# Reading a designed interface: a minibinder against a heme-binding protein

The target is a heme-binding protein from Methanomassiliicoccales, and the binder is a 66-residue minibinder.

Target sequence: MKHLGDAELRRYDDLVLATVYDMDDDEAFSLLFQYMNGNNDQESKLPMTAPVVSRSGEPADPDPEGMMAFMLPSDVKFAEAPKPLDPRAVLELKEGGLFAVMRLSGRAGRVDVQGRTEDLKAELKEADYVMDGRPFLMRYSSPFTSGFMRHNEVAVRVVPGPEKRE

Starting binder, the first baseline: PPPLSPEMQIVLMMLYYLAYKKIKNPERRERVVKKLESYIENPEELENPEEVVEEFKREIKEDEEE

Modelled complex:
Amino acid sequence: MKHLGDAELRRYDDLVLATVYDMDDDEAFSLLFQYMNGNNDQESKLPMTAPVVSRSGEPADPDPEGMMAFMLPSDVKFAEAPKPLDPRAVLELKEGGLFAVMRLSGRAGRVDVQGRTEDLKAELKEADYVMDGRPFLMRYSSPFTSGFMRHNEVAVRVVPGPEKRE
Amino acid sequence: PPPLSPEMQIVLMMLYYLAYKKIKNPERRERVVKKLESYIENPEELENPEEVVEEFKREIKEDEEE
């Protein structure tokens, strides 16, 4: 099954994230960028990959804890990942599994993300899927050229609802 | 035109987003956005992602001081 209305079901593998919490987006980006570029205990430069993961920390959000995360390369194991030197960045293992994903147009501002997240929740309820964690935003590369244009997406890990577990 | 590196693509995408979110002075915002757009159109003019990020951080700081 690949589609639930406007949502798509995808299977993702486990991922290693470098994450900051409750930090202004410009500071979060700068800190994670420096981590990937050598501000770590191995002084190593890690390849940056899309997407950039985030969750809003705005006061209007139902859950105000914000975050921004970079994905480490898929060949880096959690135990071997370079440790951040800045204690505000943490390494996390994001459990893989089944995810529901919905495309978001435009610049993915706060209101747009909130609205699309509610759309995703409504489609999951209709399709008898249950969220397994909090929704997040994935930002892909620049929207300015067709060769480099990527989407923004809202996503959440899901499990089948009661009726599908037969 | 030659493709931007994966790193620079991500940097430019994030700085574009951050310019609209964080820069309050509209003239500064437009200047910064136009500069980011020029990097997309003329990737051969870029020297390195670290310099682009540092320049952007200075723009944010200056904007906050106004």

The structures and binding effects described here are plausible, but all of them are computed and none has been measured.

## 1. I10M

Would the I10M variant bind the target less well than the baseline?

Prediction: yes, less well. Binder residue 10 is in helix 1, where I10 rests against the target's M48, T49 and A50. M10 keeps M48 and T49, gives up A50, and reaches V52 and F70 instead. Elsewhere, the binder's E7 loses its hydrogen bond to the target's N37, and K57 loses its contact with S30. Perhaps the longer, more flexible methionine suits this spot less than compact isoleucine. The baseline stays as it was.

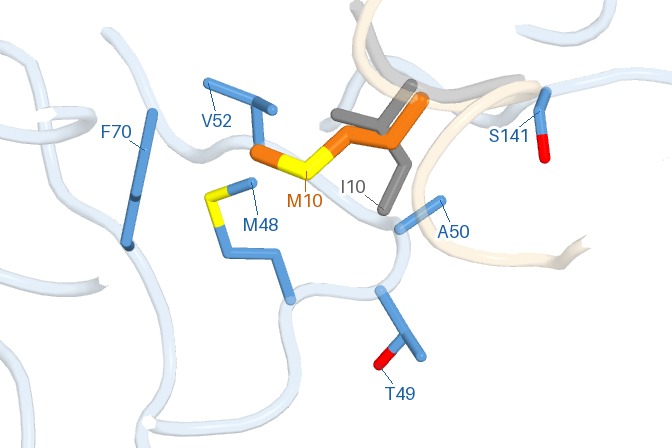
Close-up of I10M, with the old side chain in gray, the new one in orange and target residues M48, T49, A50, V52, F70 and S141 in blue. In every panel, a dashed line is a polar contact in that particular model; some don't hold up in repeat predictions, and the text doesn't count them.

## 2. M14V + Y16W + E54L

Is M14V + Y16W + E54L a step I'd regret ordering, binding-wise?

Prediction: probably; binding gets much worse. In the baseline, helix 1 places M14 against the target's F29, V52 and M68, and Y16 against R107. E54, in helix 3, only grazes Q34. The model can't place the variant reliably, so there are no new contacts to compare. Shorter valine may fill less of the greasy space around M14, but the three replacements came together and none can be singled out. The baseline is kept.

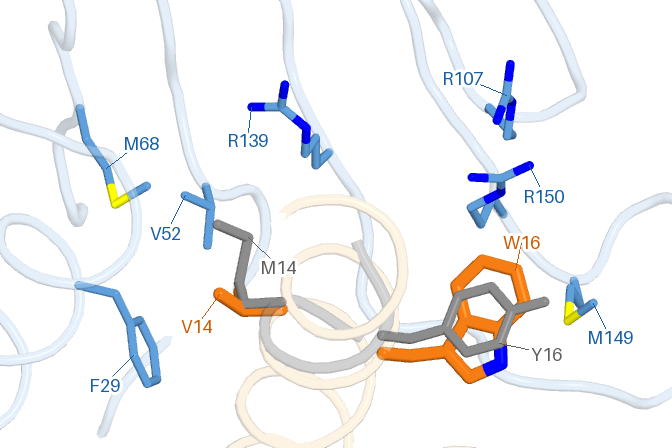
Close-up of M14V and Y16W, with target residues F29, V52, M68, R107, R139, M149 and R150.

## 3. I10Q

What is the net effect on binding when the baseline is altered to give the I10Q variant?

Prediction: a large net loss in binding. This is the helix 1 position from the first step, where I10 sits against the target's M48, T49 and A50. With Q10, the model no longer settles on a dependable arrangement. Only one residue changed, so the loss belongs to it. A likely reason is polarity: glutamine's amide is a poor match for a contact that isoleucine makes with purely hydrophobic surface. The baseline remains in place.

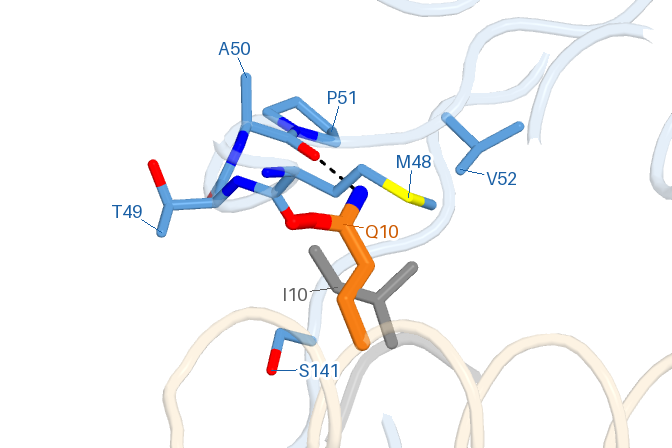
Close-up of I10Q, with target residues M48, T49, A50, P51, V52 and S141.

## 4. E7M + E50R + V53F

Predict the consequence of E7M + E50R + V53F for target engagement.

Prediction: probably much weaker engagement. In helix 1, the baseline's E7 hydrogen-bonds to the target's N37, forms a salt bridge with K45 and touches M48. In helix 3, E50 and V53 both lie against F33. The variant has no pose worth trusting. Methionine carries no charge, so it can't replace the salt bridge to K45, which may be part of the cost. The shares of the other two replacements are unknown. The baseline doesn't move.

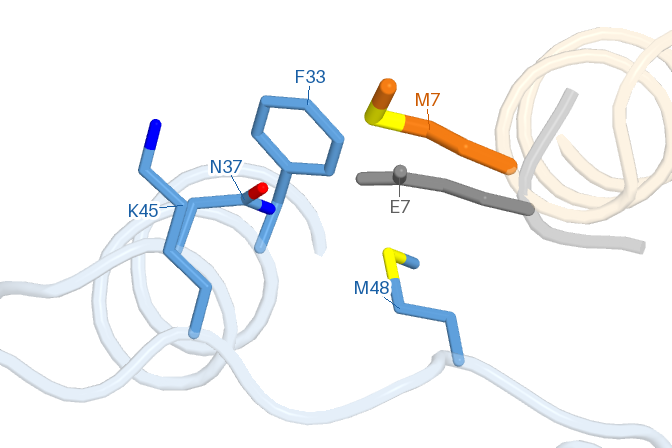
Close-up of E7M, with target residues F33, N37, K45 and M48.

## 5. L4H + Y17F + E50N

Is binding impaired by L4H + Y17F + E50N?

Prediction: yes, badly impaired. L4 lies in the loop before helix 1 and has no steady contact with the target. Y17, in helix 1, hydrogen-bonds to the target's D25 and also touches R139, while E50 in helix 3 meets F33. The variant's placement is too uncertain to read. Phenylalanine keeps the ring of Y17 but lacks the hydroxyl, so a lost polar contact may contribute, though the trio can't be separated. The same baseline goes forward.

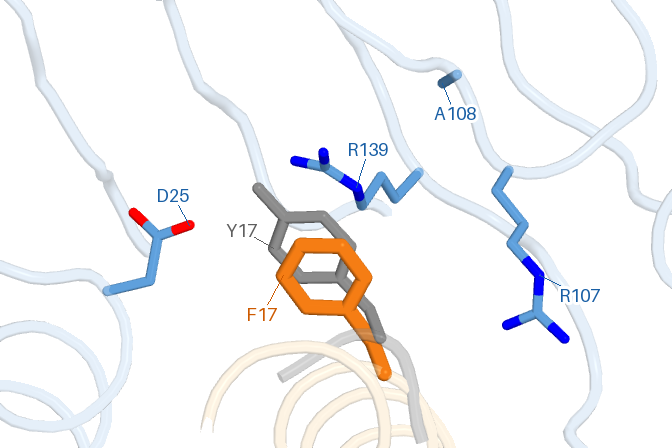
Close-up of Y17F, with target residues D25, R107, A108 and R139.

## 6. Y17L + L18G + Y20V

Would the Y17L + L18G + Y20V variant bind the target less well than the baseline?

Prediction: yes, far less well. All three residues are in helix 1. Y17 bonds to the target's D25 and touches R139, L18 lies along D25, D26 and F29, and Y20 rests on R107. No reliable pose emerges for the variant. Glycine has no side chain to cover F29 and tends to loosen helices, a plausible contributor among three changes made at once. The baseline is unchanged.

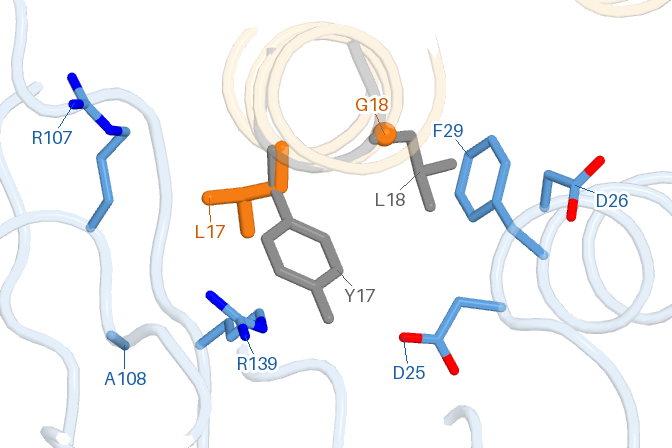
Close-up of Y17L and L18G, with the variant laid onto the earlier design's pose and target residues D25, D26, F29, R107, A108 and R139.

## 7. L15K

Is L15K a step I'd regret ordering, binding-wise?

Prediction: probably; binding gets much worse. L15 is in helix 1, where its one recorded partner is the target's F29. With lysine there, the model finds no convincing arrangement. This is a single replacement, so the result is easier to assign. The likely reason is that a charged side chain is costly to bury against an aromatic, greasy residue. The baseline holds.

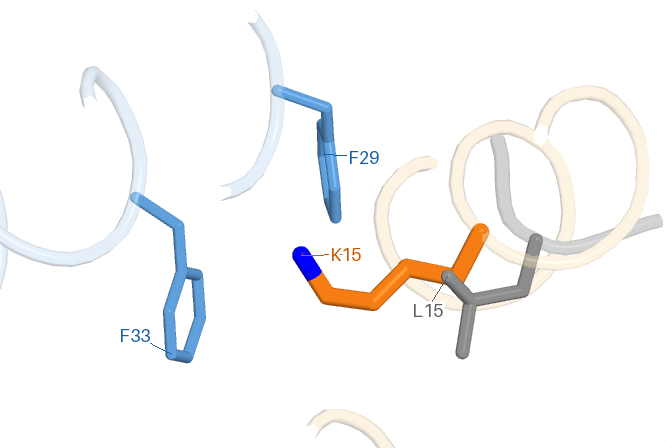
Close-up of L15K, with the variant laid onto the earlier design's pose and target residues F29 and F33.

## 8. Y20E

What is the net effect on binding when the baseline is altered to give the Y20E variant?

Prediction: a net gain in binding. Residue 20 is in helix 1, facing the target's R107. Y20 only lies against that arginine, whereas E20 forms a salt bridge with it. The inference is simple: a negative side chain suits a positive partner better than a neutral ring does. The Y20E design becomes the new baseline.

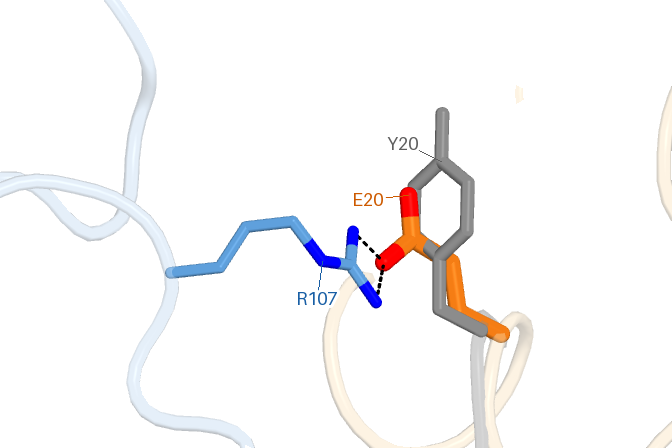
Close-up of Y20E, with target residue R107.

## 9. E50S + K57M + E64R

Predict the consequence of E50S + K57M + E64R for target engagement.

Prediction: probably stronger engagement. All three residues are in helix 3. S50 has only a light touch on the target's F33 and N37, which E50 met more fully. M57 gives up K57's hydrogen bond to S30 but still contacts S30 and adds D26. R64 forms a salt bridge with D26, where E64 had placed like charges close together. V53 also gains F29, while K22 loses its salt bridge with D24. Relief of the charge clash at D26 is the likeliest help, though the trio was never split. This variant is now the baseline.

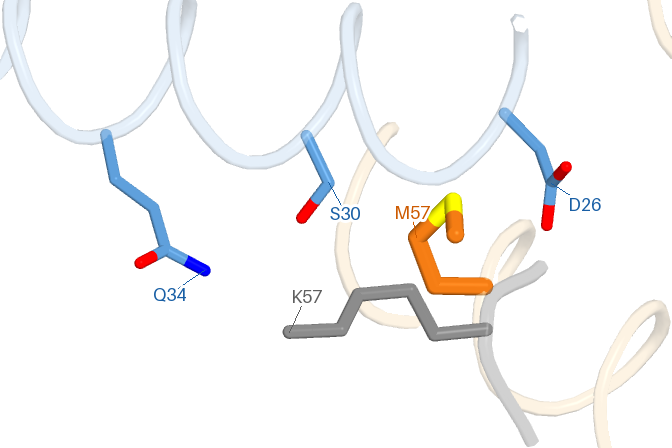
Close-up of K57M, with target residues D26, S30 and Q34.

## 10. N48S

Is binding impaired by N48S?

Prediction: no, it's preserved. N48 is in the loop leading into helix 3 and has no steady contact with the target; neither does S48. One small polar residue replaces another away from the interface, so little change is unsurprising. The variant isn't carried forward.

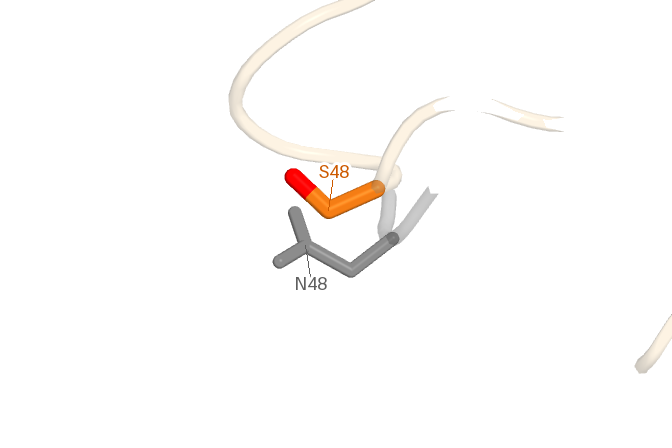
Close-up of N48S, where no target residue is close enough to be drawn.

## 11. M14L + K21M + K22M

Would the M14L + K21M + K22M variant bind the target less well than the baseline?

Prediction: yes, far less well. In the baseline's helix 1, M14 touches the target's F29, V52, M68 and R139, K21 forms a salt bridge with D25, and K22 forms one with D26. The variant's pose can't be trusted. Methionine is neutral, so both lysines' salt bridges would be lost, a probable part of the damage. M14L's share stays unknown. The baseline stands.

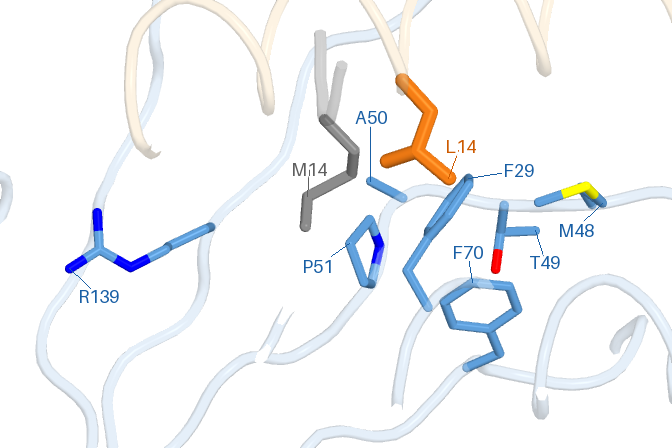
Close-up of M14L, with target residues F29, M48, T49, A50, P51, F70 and R139.

## 12. E20D + L36F + E37T

Is E20D + L36F + E37T a step I'd regret ordering, binding-wise?

Prediction: not really; binding is about the same. In helix 1, E20 now bridges two target arginines, R107 and R150; D20 keeps only R107. In helix 2, L36 and F36 both lack steady contact, and E37's faint touch on F148 disappears with T37. Aspartate keeps the negative charge, which may be why so little is lost. The baseline is retained.

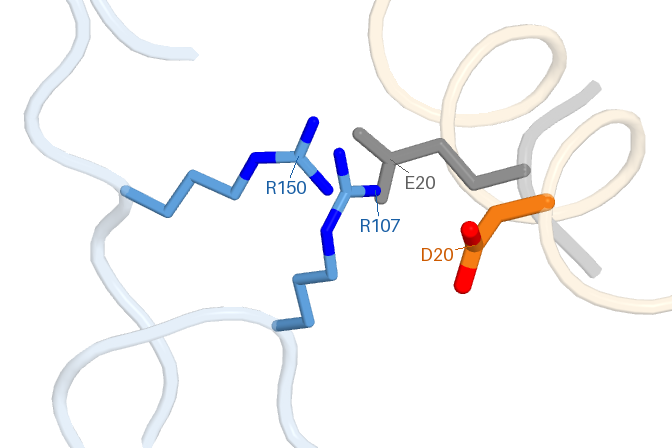
Close-up of E20D, with target residues R107 and R150.

## 13. I40V + E41L + V53T

What is the net effect on binding when the baseline is altered to give the I40V + E41L + V53T variant?

Prediction: a net loss in binding. In helix 2, V40 keeps I40's contact with the target's F148, and residue 41 has no steady contact before or after. In helix 3, V53 touches F29 and F33, but T53 keeps only F33. Threonine's polar hydroxyl may suit that aromatic pair less well, though the replacements weren't tested apart. The baseline survives.

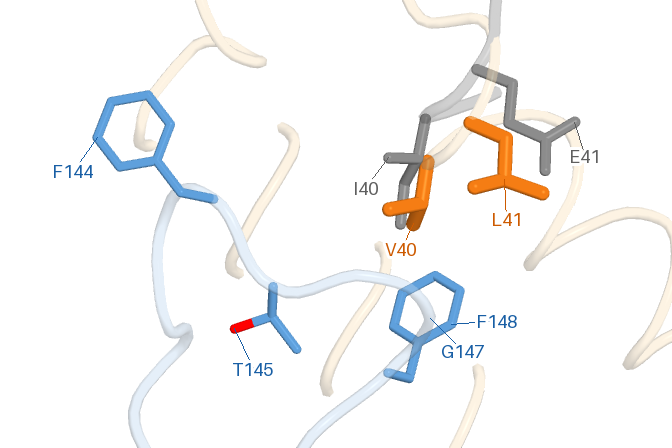
Close-up of I40V and E41L, with target residues F144, T145, G147 and F148.

## 14. I10V

Predict the consequence of I10V for target engagement.

Prediction: probably no change in engagement. V10, in helix 1, keeps all of I10's partners on the target: M48, T49 and A50. The binder's K21 does end up near the target's R110, a pairing of like charges, without a visible penalty overall. Valine is also compact and hydrophobic, which probably explains the tie. The baseline is not replaced.

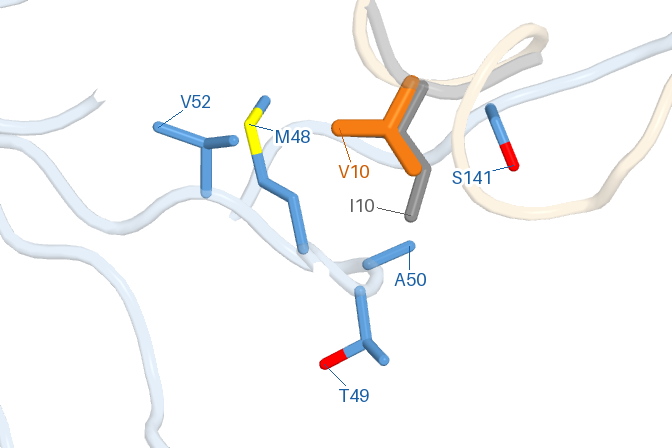
Close-up of I10V, with target residues M48, T49, A50, V52 and S141.

## 15. E7W + Q9Y + M14W

Is binding impaired by E7W + Q9Y + M14W?

Prediction: yes, severely, even though several contacts grow. All three are in helix 1. W7 keeps the target's M48 and adds F33, Y9 trades a faint touch on S141 for P143, and W14 holds all four of M14's partners. V11 gains F29 and V53 gains S30. Against that, I10 loses T49, M13 loses Y140, and Y17 loses its hydrogen bond to D25. Three bulky rings may push neighbors out of place. The baseline stays.

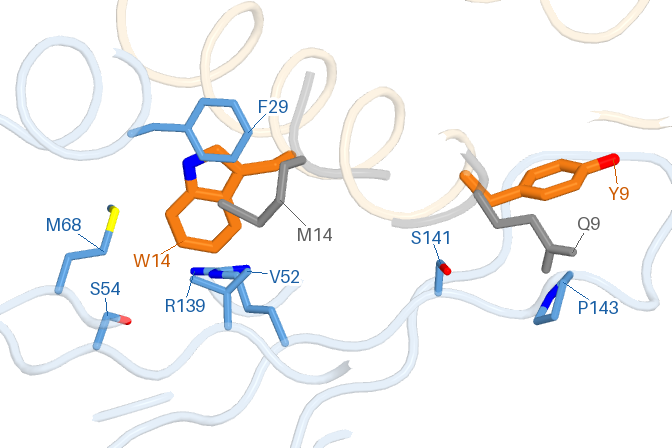
Close-up of M14W and Q9Y, with target residues F29, V52, S54, M68, R139, S141 and P143.

## 16. Q9L + V53A + R64E

Would the Q9L + V53A + R64E variant bind the target less well than the baseline?

Prediction: yes, far less well. In helix 1, L9 touches the target's S141 and S142 only lightly, much as Q9 touched S141. In helix 3, A53 keeps F33 but loses F29, and E64 swaps a salt bridge with D26 for like-charge crowding. L15 also loses F29, P49 loses F33 and M57 loses S30. The charge reversal at 64 is a probable contributor, not a proven sole cause. The baseline persists.

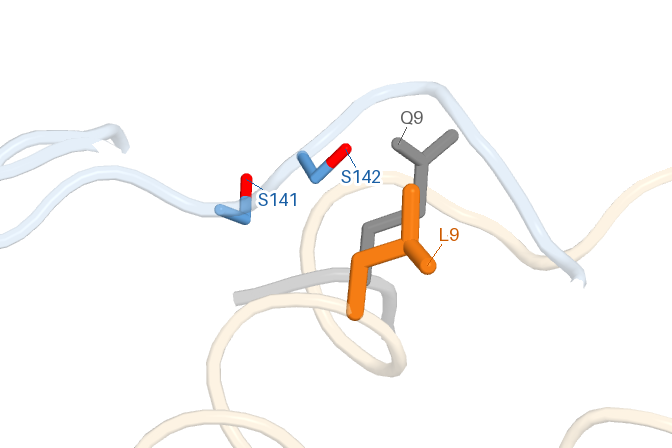
Close-up of Q9L, with target residues S141 and S142.

## 17. P3E

Is P3E a step I'd regret ordering, binding-wise?

Prediction: not really; binding is about the same. P3 is in the loop before helix 1, and neither proline nor glutamate has a steady contact with the target there. A residue this detached probably has little influence on binding. The baseline is left alone.

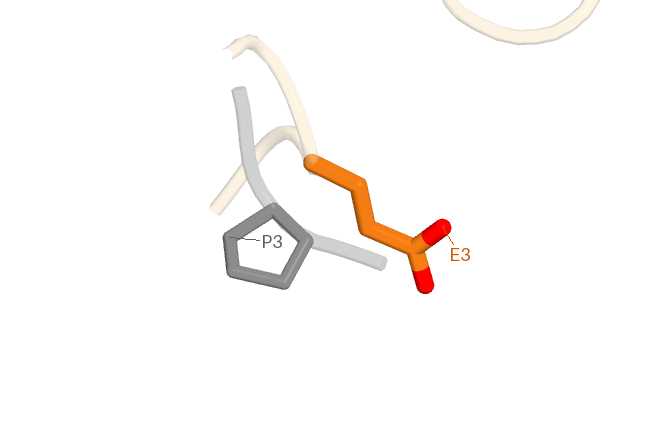
Close-up of P3E, where no target residue is close enough to be drawn.

## 18. Q9L + L15W + L18R

What is the net effect on binding when the baseline is altered to give the Q9L + L15W + L18R variant?

Prediction: a large net loss in binding. All three are in helix 1: Q9 grazes the target's S141, L15 meets F29, and L18 lies along D25, D26 and F29. The variant has no dependable pose. Arginine could in principle attract the two aspartates, so charge alone doesn't explain the result; the contacts leave it open. The baseline is not displaced.

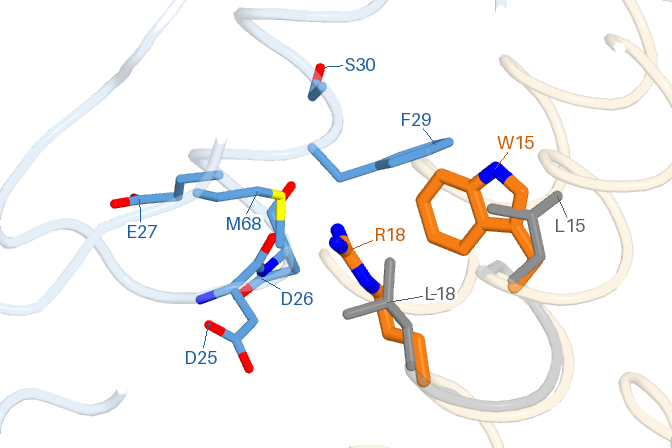
Close-up of L18R and L15W, with the variant laid onto the earlier design's pose and target residues D25, D26, E27, F29, S30 and M68.

## What this target wants from a binder

The best design overall is the one from step 9, which carries Y20E + E50S + K57M + E64R and is predicted to bind far better than the start.

Final binder: PPPLSPEMQIVLMMLYYLAEKKIKNPERRERVVKKLESYIENPEELENPSEVVEEFMREIKEDREE

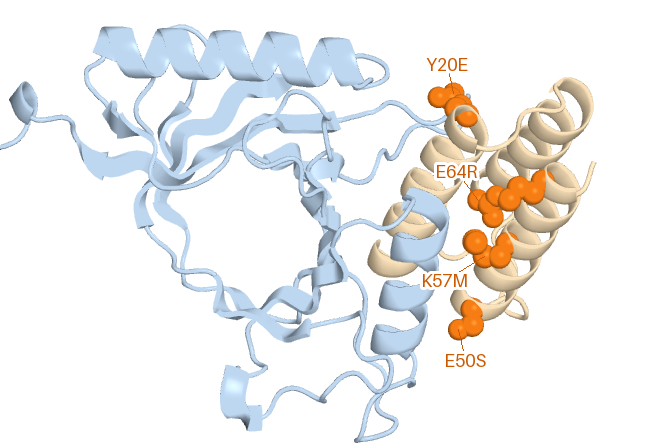
The whole final complex, with the target in pale blue, the binder in pale orange and the side chains that differ from the start as orange spheres.

The predictions favor a hydrophobic stripe along helix 1. Position 10 wants a compact greasy side chain: isoleucine and valine tie, methionine is worse and glutamine much worse. Position 15 wants leucine against the target's F29, and lysine should be avoided. M14 and L18 also look worth keeping, but their replacements were only tested in groups. The same doubt covers V53 in helix 3, where phenylalanine, threonine and alanine all appeared in losing sets.

Around that stripe, charge should oppose charge. An acid at 20 suits the target's R107, and glutamate is the safest choice. Lysines at 21 and 22 face D25 and D26, and arginine at 64 also pairs with D26, so acids there are best avoided. Y17, with its hydrogen bond to D25, is best left alone, again with grouped evidence. Positions 3 and 48 have no steady contact, and the single replacements tried there changed little.